Shaping a minibinder against an RNase H domain-containing protein

The target is an RNase H domain-containing protein from Onchocercidae.

Target sequence: MQVHVFTDASSVAYSAAVYLRSHRSQGIETLLVFAKSRIAPIKGMTIPRLELLAVLIGVRAARFIIMQLELETTAVALWSDSKCAIHWIQNHSKLLPRFVQNRVEEIREAKFLFRHIPSEHNPVDVATKEIYPRKLGKYELWWYGPSWLKENEFSWPQWE

Starting minibinder: QKERREKLEKLYKEFERLFREAIKNGGSSKELLKVLRKMVKFTPDPILKRVFKLKKKLAEDDDDDFDTYFVLKSLARNIYEDFMERQ

Here is the predicted structure of the unmutated complex.
């Protein structure tokens, strides 16, 4: 059992979605178990800071789901299309503004694996742009996450 | 058994109808949860049952937003596909 969290932000909203990935008799299956969006009418808030807020609500959502579903998991992966947010989280020696430092401290306490994903593979992009995708491909991305998530980990795309 | 297959197909079709209405018009997730309660009897998967129980509990707090509908749809689809693959 693995937990996968996807996060995204725009000037109007920041969002997270939590998927469970498990090995079943018929192969690897994925299940969307949580999704949340927040309105971001924040004066002076930059997109990178909104992306960090998305990561924070993603961390909180994953911890909540693990507790509520009584999951036994060895790792949680959190995916963001913000290289800036990921660098803030992973670079312990960098001096950070107070807003960023405060959020990064809580995010790091979760001890998740923070990974980059291109926007076109990010299922949460649907939640931040449009509510009702008409095309079947967009529905599959939303229900199951990216298609490669159902593949063996060696087959997962490597972007960095 | 063909009768159980037909019953689940009818429930899933009803779920899809209610989902479209909820997305279009808004409203409570409680009707979706009523159909899901019947559908969860078609899966032995304890995780799918726990997801249902969690969402039922959260709906009692009247948190029926757009994101809730998508999670319930994902649950219904997983129940349906899991059952049909085992038939």

All structures and binding effects here come from computation, and none is measured.

Q: In round 1, following the change of binder leucine 54 to histidine, how does the design compare with the starting binder?

A: It is predicted to bind far worse. Leu54, on the binder's third helix, rests against the target's Phe64, Gln68 and Leu69. With histidine, the complex has no reliable placement, so new contacts cannot be read. A polar ring probably suits this largely greasy patch poorly. The starting design remains the running best.

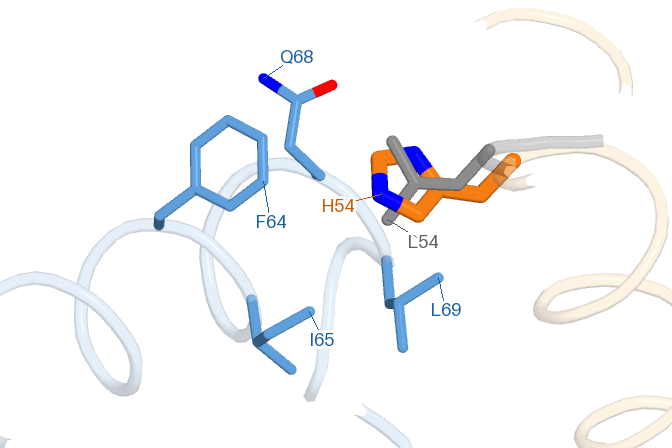
Binder leucine 54 to histidine near target Phe64, Gln68 and Leu69, with the old side chain in gray, the new one in orange and target residues in blue. Only one of the repeated predictions is pictured each time, with dashes for its possible hydrogen bonds; the description keeps to bonds found in a majority of the models.

Q: What is the expected outcome of round 2, binder aspartate 67 to asparagine?

A: Probably much improved binding. Asp67, on the fourth helix, touches the target's Ala35 and Lys36 and hydrogen bonds to the backbone of Ser37. Asn67 keeps only the Ala35 contact, while binder Phe19 gains one with target Trp143. The shorter list of local contacts does not explain the gain, though a neutral amide may cost less than a charged group to shield from water. This design becomes the running best.

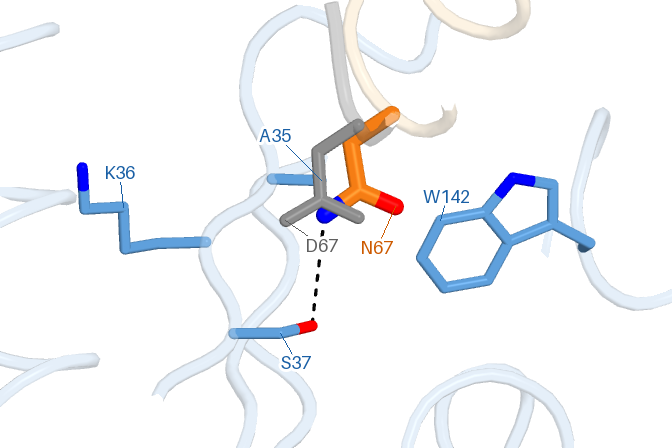
Binder aspartate 67 to asparagine, with target Ala35, Lys36 and Ser37.

Q: Is round 3, binder leucine 48 to glutamine, favourable or unfavourable for binding?

A: Strongly unfavourable, by prediction. In the running best, Leu48 on the third helix leans against the target's Arg24. Glutamine only grazes Arg24, Glu29 and Leu31, and a new salt bridge from binder Arg50 to target Glu70 does not rescue the design. Leucine's compact, nonpolar shape seems to fit here better than a flexible amide, and it stays.

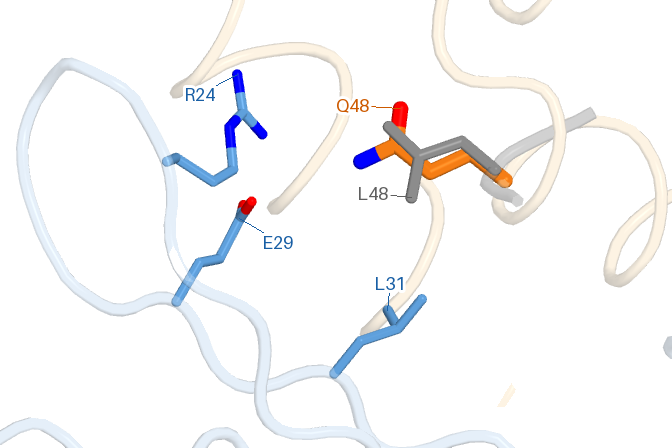
Binder leucine 48 to glutamine, with target Arg24, Glu29 and Leu31.

Q: After round 4 changes binder aspartate 45 to histidine, how does binding compare with the running best?

A: It is computed to be far weaker. Asp45 sits in a loop and forms a salt bridge with the target's Arg24. Histidine touches Arg24 and hydrogen bonds to it and to target Glu29, but the charge pairing is gone. Elsewhere, binder Leu58 meets target Phe64, binder Arg86 comes close to the like-charged Arg24, and binder Phe19 leaves target Trp143. The hydrogen bonds appear to be a poor substitute for the salt bridge, and Asp45 is kept.

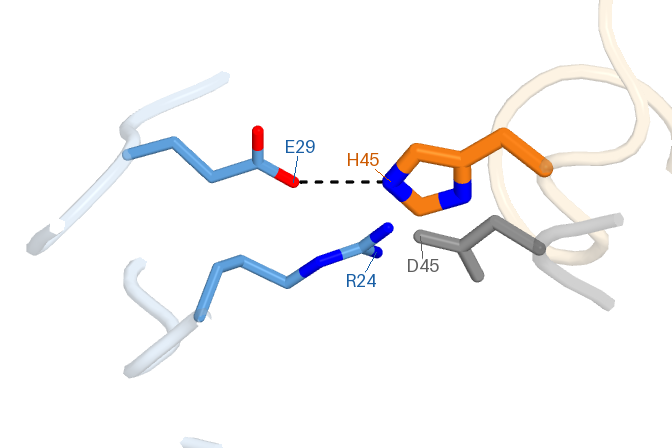
Binder aspartate 45 to histidine, with target Arg24 and Glu29.

Q: What outcome is expected in round 5 from binder valine 71 to methionine?

A: Probably much diminished binding. Val71, on the fourth helix, lies against the target strand at Leu32, Val33 and Phe34. Methionine keeps these neighbours and also reaches Ala35, so lost contacts cannot be the explanation. The longer side chain may crowd a spot where the helix needs to sit close to the strand. The change is dropped.

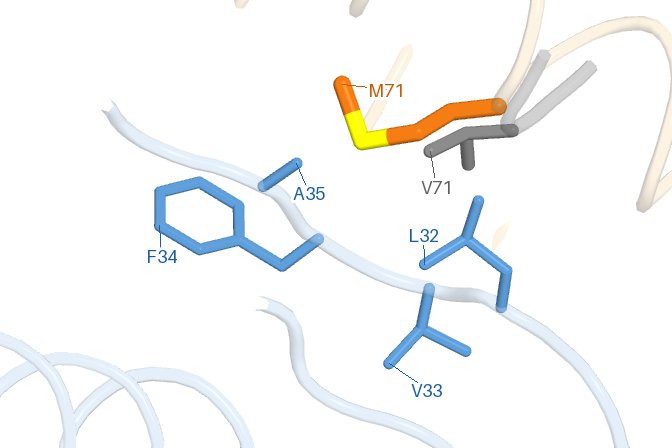
Binder valine 71 to methionine, with target Leu32, Val33, Phe34 and Ala35.

Q: Round 6 changes binder phenylalanine 19 to leucine, phenylalanine 66 to leucine and lysine 73 to tyrosine. Is the combination favourable or unfavourable?

A: Unfavourable, according to the model. On the first helix, position 19 trades the target's Trp143 for Leu136. On the fourth, Leu66 fails to hold the contact Phe66 has with target Pro133, while Tyr73 keeps the lysine's contact with Trp143 and adds Leu136. Binder Leu58 also meets target Phe64. Giving up the broad phenylalanine rings may outweigh these additions, but no single change can be blamed. None is carried forward.

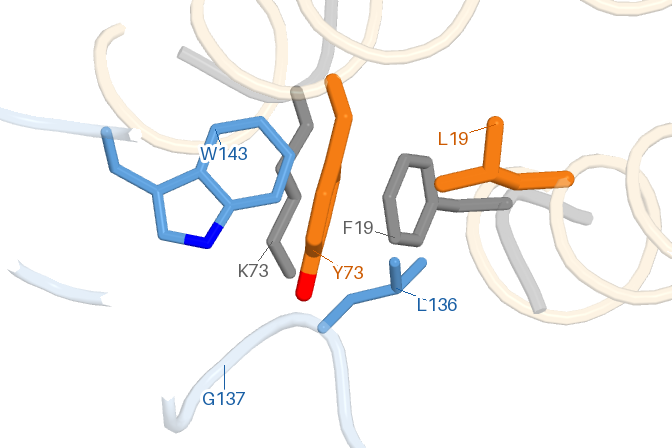
Binder lysine 73 to tyrosine and phenylalanine 19 to leucine, with target Leu136, Gly137 and Trp143.

Q: Following binder leucine 48 to tryptophan in round 7, how does the design compare with the running best?

A: Its predicted binding is far worse. Where leucine rests against the target's Arg24, tryptophan leaves the binder without a dependable docking position. Since both a polar amide and a bulky ring fare badly here, the site seems to need moderate size as well as nonpolar character. Leu48 stays.

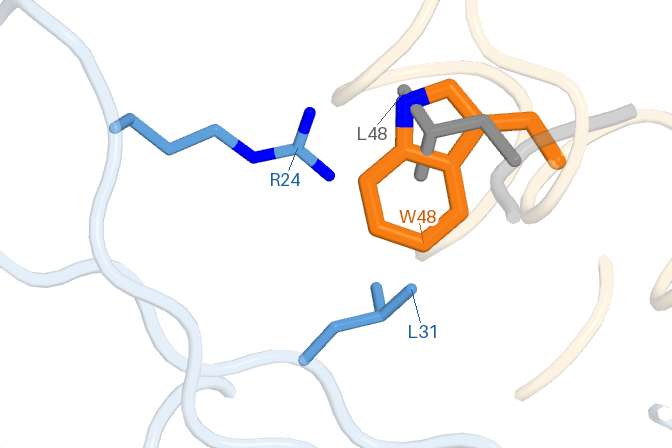
Binder leucine 48 to tryptophan, with target Arg24 and Leu31.

Q: What is the expected result of round 8, binder phenylalanine 70 to tyrosine?

A: Probably about the same binding. Phe70, on the fourth helix, nestles among the target's Leu136, Tyr139, Trp142 and Trp143. Tyrosine swaps Tyr139 for Gly137 and hydrogen bonds to the target backbone at Pro133, Arg134 and Gly137. Binder Arg50 gains a salt bridge with target Glu70, while binder Glu81 loses its hydrogen bond to target Tyr144. Either ring seems to suit this pocket, with the new bonds perhaps only repaying the cost of taking a hydroxyl out of water. The running best keeps Phe70.

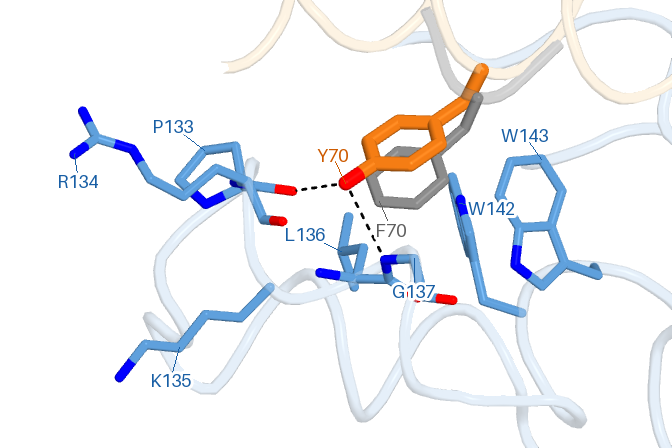
Binder phenylalanine 70 to tyrosine, with target Pro133, Arg134, Leu136, Gly137, Trp142 and Trp143.

Q: Does round 9, with binder lysine 24 to leucine, arginine 50 to leucine and phenylalanine 66 to leucine, help or hurt binding?

A: It is predicted to hurt a great deal. Binder position 24, on the first helix, has no lasting target contact in either form. Arg50, on the third helix, lies against the target's Leu69 and hydrogen bonds to its backbone, whereas leucine only brushes it. Leu66 again lets go of target Pro133.

Binder Lys57 and Leu58 gain contacts with target Gln68 and Phe64, respectively, but binder Phe19 leaves Trp143 and Val51 leaves Leu69. The losses at positions 50 and 66 are plausible causes, though this round cannot separate them. All three changes are dropped.

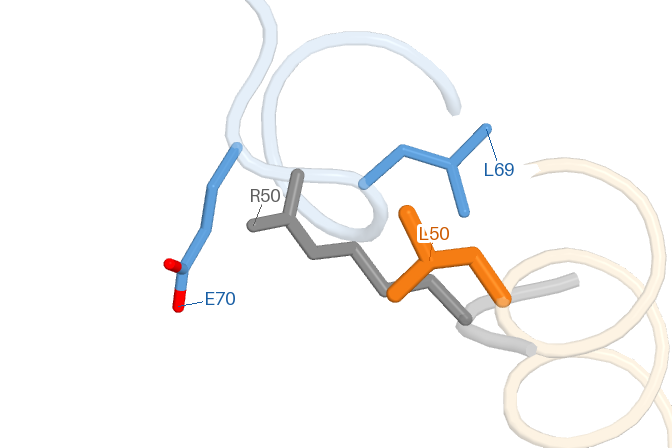
Binder arginine 50 to leucine, with target Leu69 and Glu70.

Q: With binder serine 74 to aspartate in round 10, how does the design bind relative to the running best?

A: Far worse, in the computation. Ser74, on the fourth helix, sits against the target's Leu32 and hydrogen bonds to its backbone. The aspartate variant yields no trustworthy arrangement of the complex. A small hydroxyl can donate a hydrogen bond to a strand, while a carboxylate normally cannot, and the added bulk and charge are probably hard to bury. Ser74 remains.

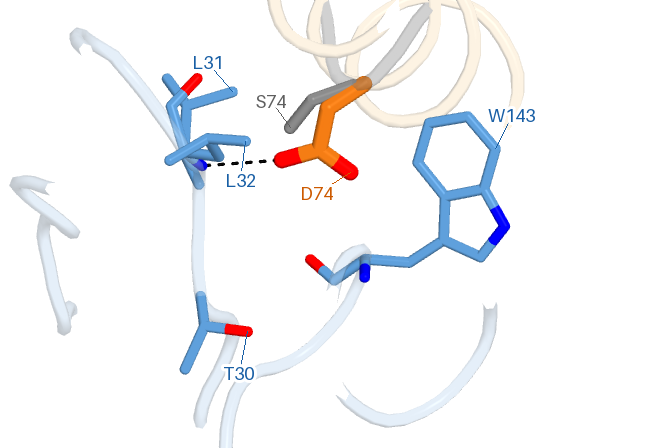
Binder serine 74 to aspartate, with target Thr30, Leu31 and Leu32.

Q: What should be expected from binder leucine 58 to tryptophan in round 11?

A: Probably little change in binding. Leu58, on the third helix, hardly reaches the target's Phe64, while tryptophan settles against both Phe64 and Phe34. Binder Arg50 and Arg77 gain salt bridges with target Glu70 and Glu29, respectively. In exchange, binder Asp45 parts from target Arg24, Leu54 from Leu69, and Glu81 loses its bond to Tyr144. The gains and losses appear to cancel, and the change is not kept.

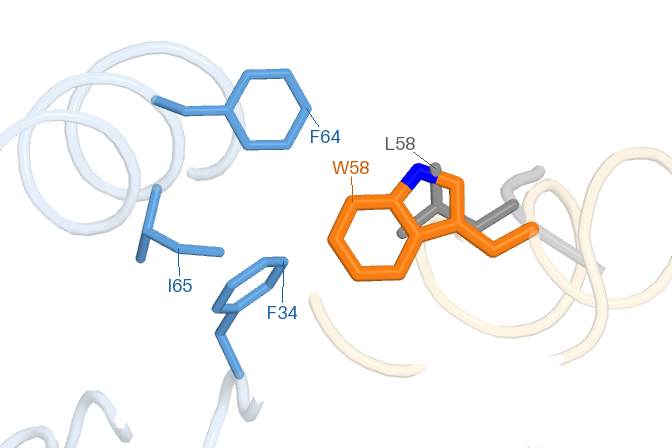
Binder leucine 58 to tryptophan, with target Phe34, Phe64 and Ile65.

Q: Is binder glutamate 81 to lysine, in round 12, favourable or unfavourable?

A: Favourable, as modelled. Glu81, on the fourth helix, hydrogen bonds to the target's Tyr144 but sits near the equally negative Glu29. Lysine gives up that bond and lies against Glu29 in a salt bridge, although it is now close to the target's positive Lys150. Binder Phe70 also picks up target Gly137. Turning repulsion from Glu29 into attraction likely outweighs the costs. Lys81 joins Asn67 in the running best.

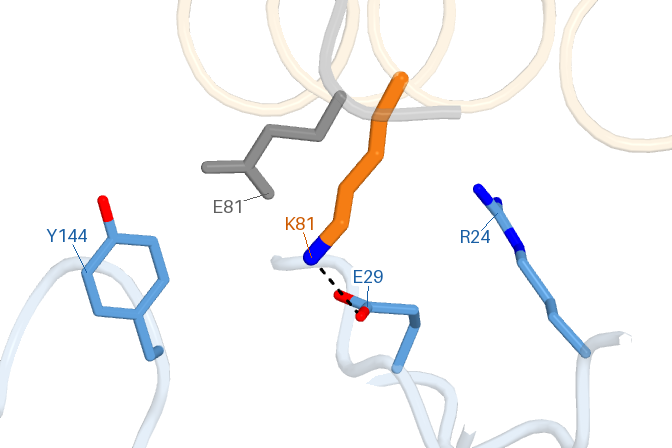
Binder glutamate 81 to lysine, with target Arg24, Glu29 and Tyr144.

Q: Following binder arginine 50 to tyrosine in round 13, how does the design compare with the running best?

A: It is expected to bind far worse. Arg50 now has a salt bridge with the target's Glu70, alongside its contact and backbone hydrogen bond with Leu69. With tyrosine, the model cannot place the binder with confidence. A stiff, neutral ring presumably cannot match arginine's reach and charge, so Arg50 is retained.

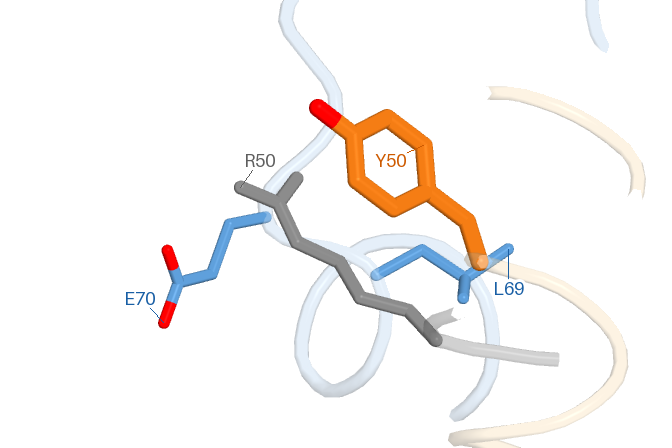
Binder arginine 50 to tyrosine, with target Leu69 and Glu70.

Q: What is the expected outcome of round 14, which changes binder lysine 24 to glutamate, asparagine 78 to glutamine and glutamate 85 to alanine?

A: Probably improved binding. Binder position 24 still makes no sustained contact with the target. On the fourth helix, Asn78 hydrogen bonds to target Arg24 and touches Leu31, while the longer glutamine loses that bond but lies across Arg24, Glu29 and Leu31. Ala85 keeps the glutamate's contact with target Gln26 and removes a negative charge near Glu29.

Elsewhere, binder Lys55 loses a hydrogen bond to the backbone of target Val33, and Lys81 sits less snugly against Glu29 while keeping its salt bridge. Broader contact and less repulsion could both contribute, but the credit belongs to the set. All three changes enter the running best.

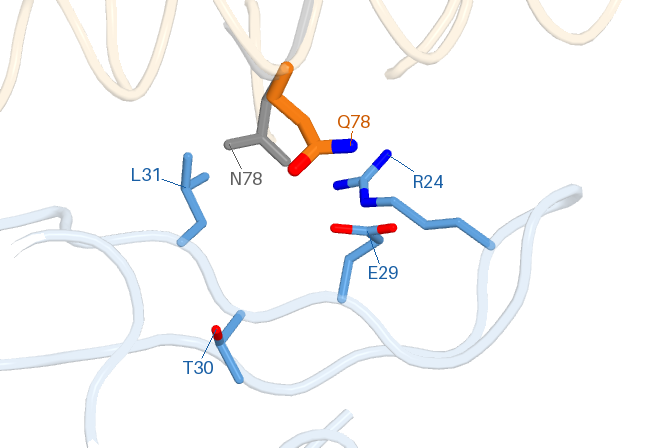
Binder asparagine 78 to glutamine, with target Arg24, Glu29 and Leu31.

Q: In round 15, is binder arginine 50 to tyrosine favourable or unfavourable on this updated design?

A: The prediction is strongly unfavourable. Tyr50 still touches the target's Leu69, but it loses the backbone hydrogen bond there and all of arginine's contact with Glu70, including the salt bridge. Binder Ile47 also comes away from target Leu71. Together with the earlier tyrosine and leucine variants, this suggests that touching Leu69 is not enough without arginine's polar bonds. The change is dropped.

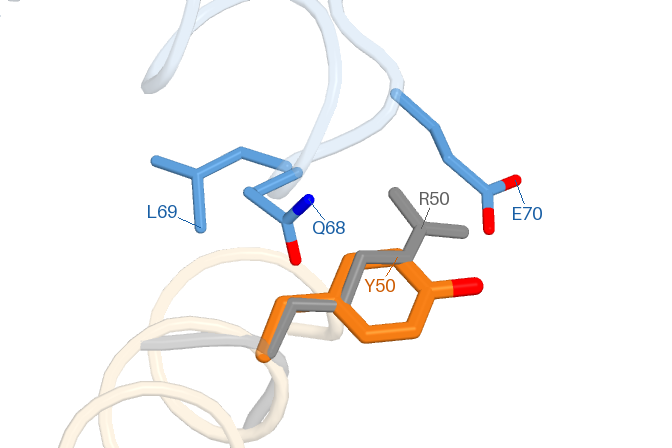
Binder arginine 50 to tyrosine, with target Gln68, Leu69 and Glu70.

The overall best is the design from round 14, which has a confidently modelled interface and is predicted to bind far better than the start. It carries lysine 24 to glutamate, aspartate 67 to asparagine, asparagine 78 to glutamine, glutamate 81 to lysine and glutamate 85 to alanine.

Final minibinder: QKERREKLEKLYKEFERLFREAIENGGSSKELLKVLRKMVKFTPDPILKRVFKLKKKLAEDDDDDFNTYFVLKSLARQIYKDFMARQ

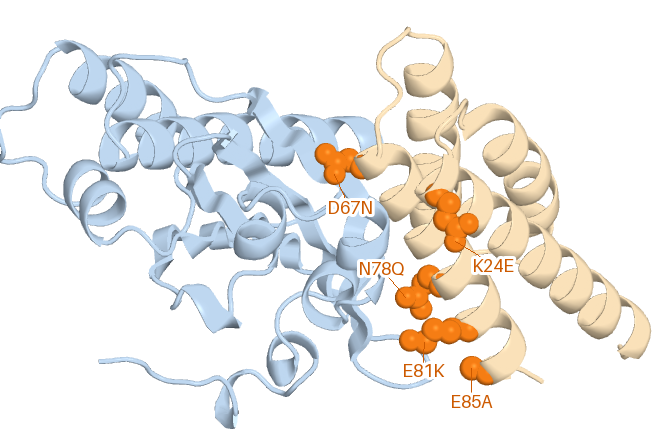
The whole final complex, with the target in pale blue, the binder in pale orange and the side chains that differ from the start as orange spheres.

For this target, the predictions favour a fourth helix that fits closely along the strand from Leu32 to Ala35, using the binder's neutral Asn67, compact Val71 and small, hydrogen-bonding Ser74. They favour an aromatic ring at binder position 70 beside target Trp142 and Trp143, with phenylalanine and tyrosine about equal. Binder Phe19, Phe66 and Lys73 line the same region, though none is tested alone. On the third helix, leucine is preferred at position 48 and at position 54, which faces target Phe64.

Among the charges, the predictions favour binder Asp45 opposite target Arg24, Arg50 opposite Glu70 and Lys81 opposite Glu29, with Gln78 and Ala85 supported only as part of a group. They argue against negative charge at binder positions 67, 74 and 81, extra bulk at 48 and 71, the polar replacements tried for Leu48 and Leu54, and giving up the charge at 45 or 50. Added contacts, as at positions 58, 70 and 71, do not by themselves improve predicted binding.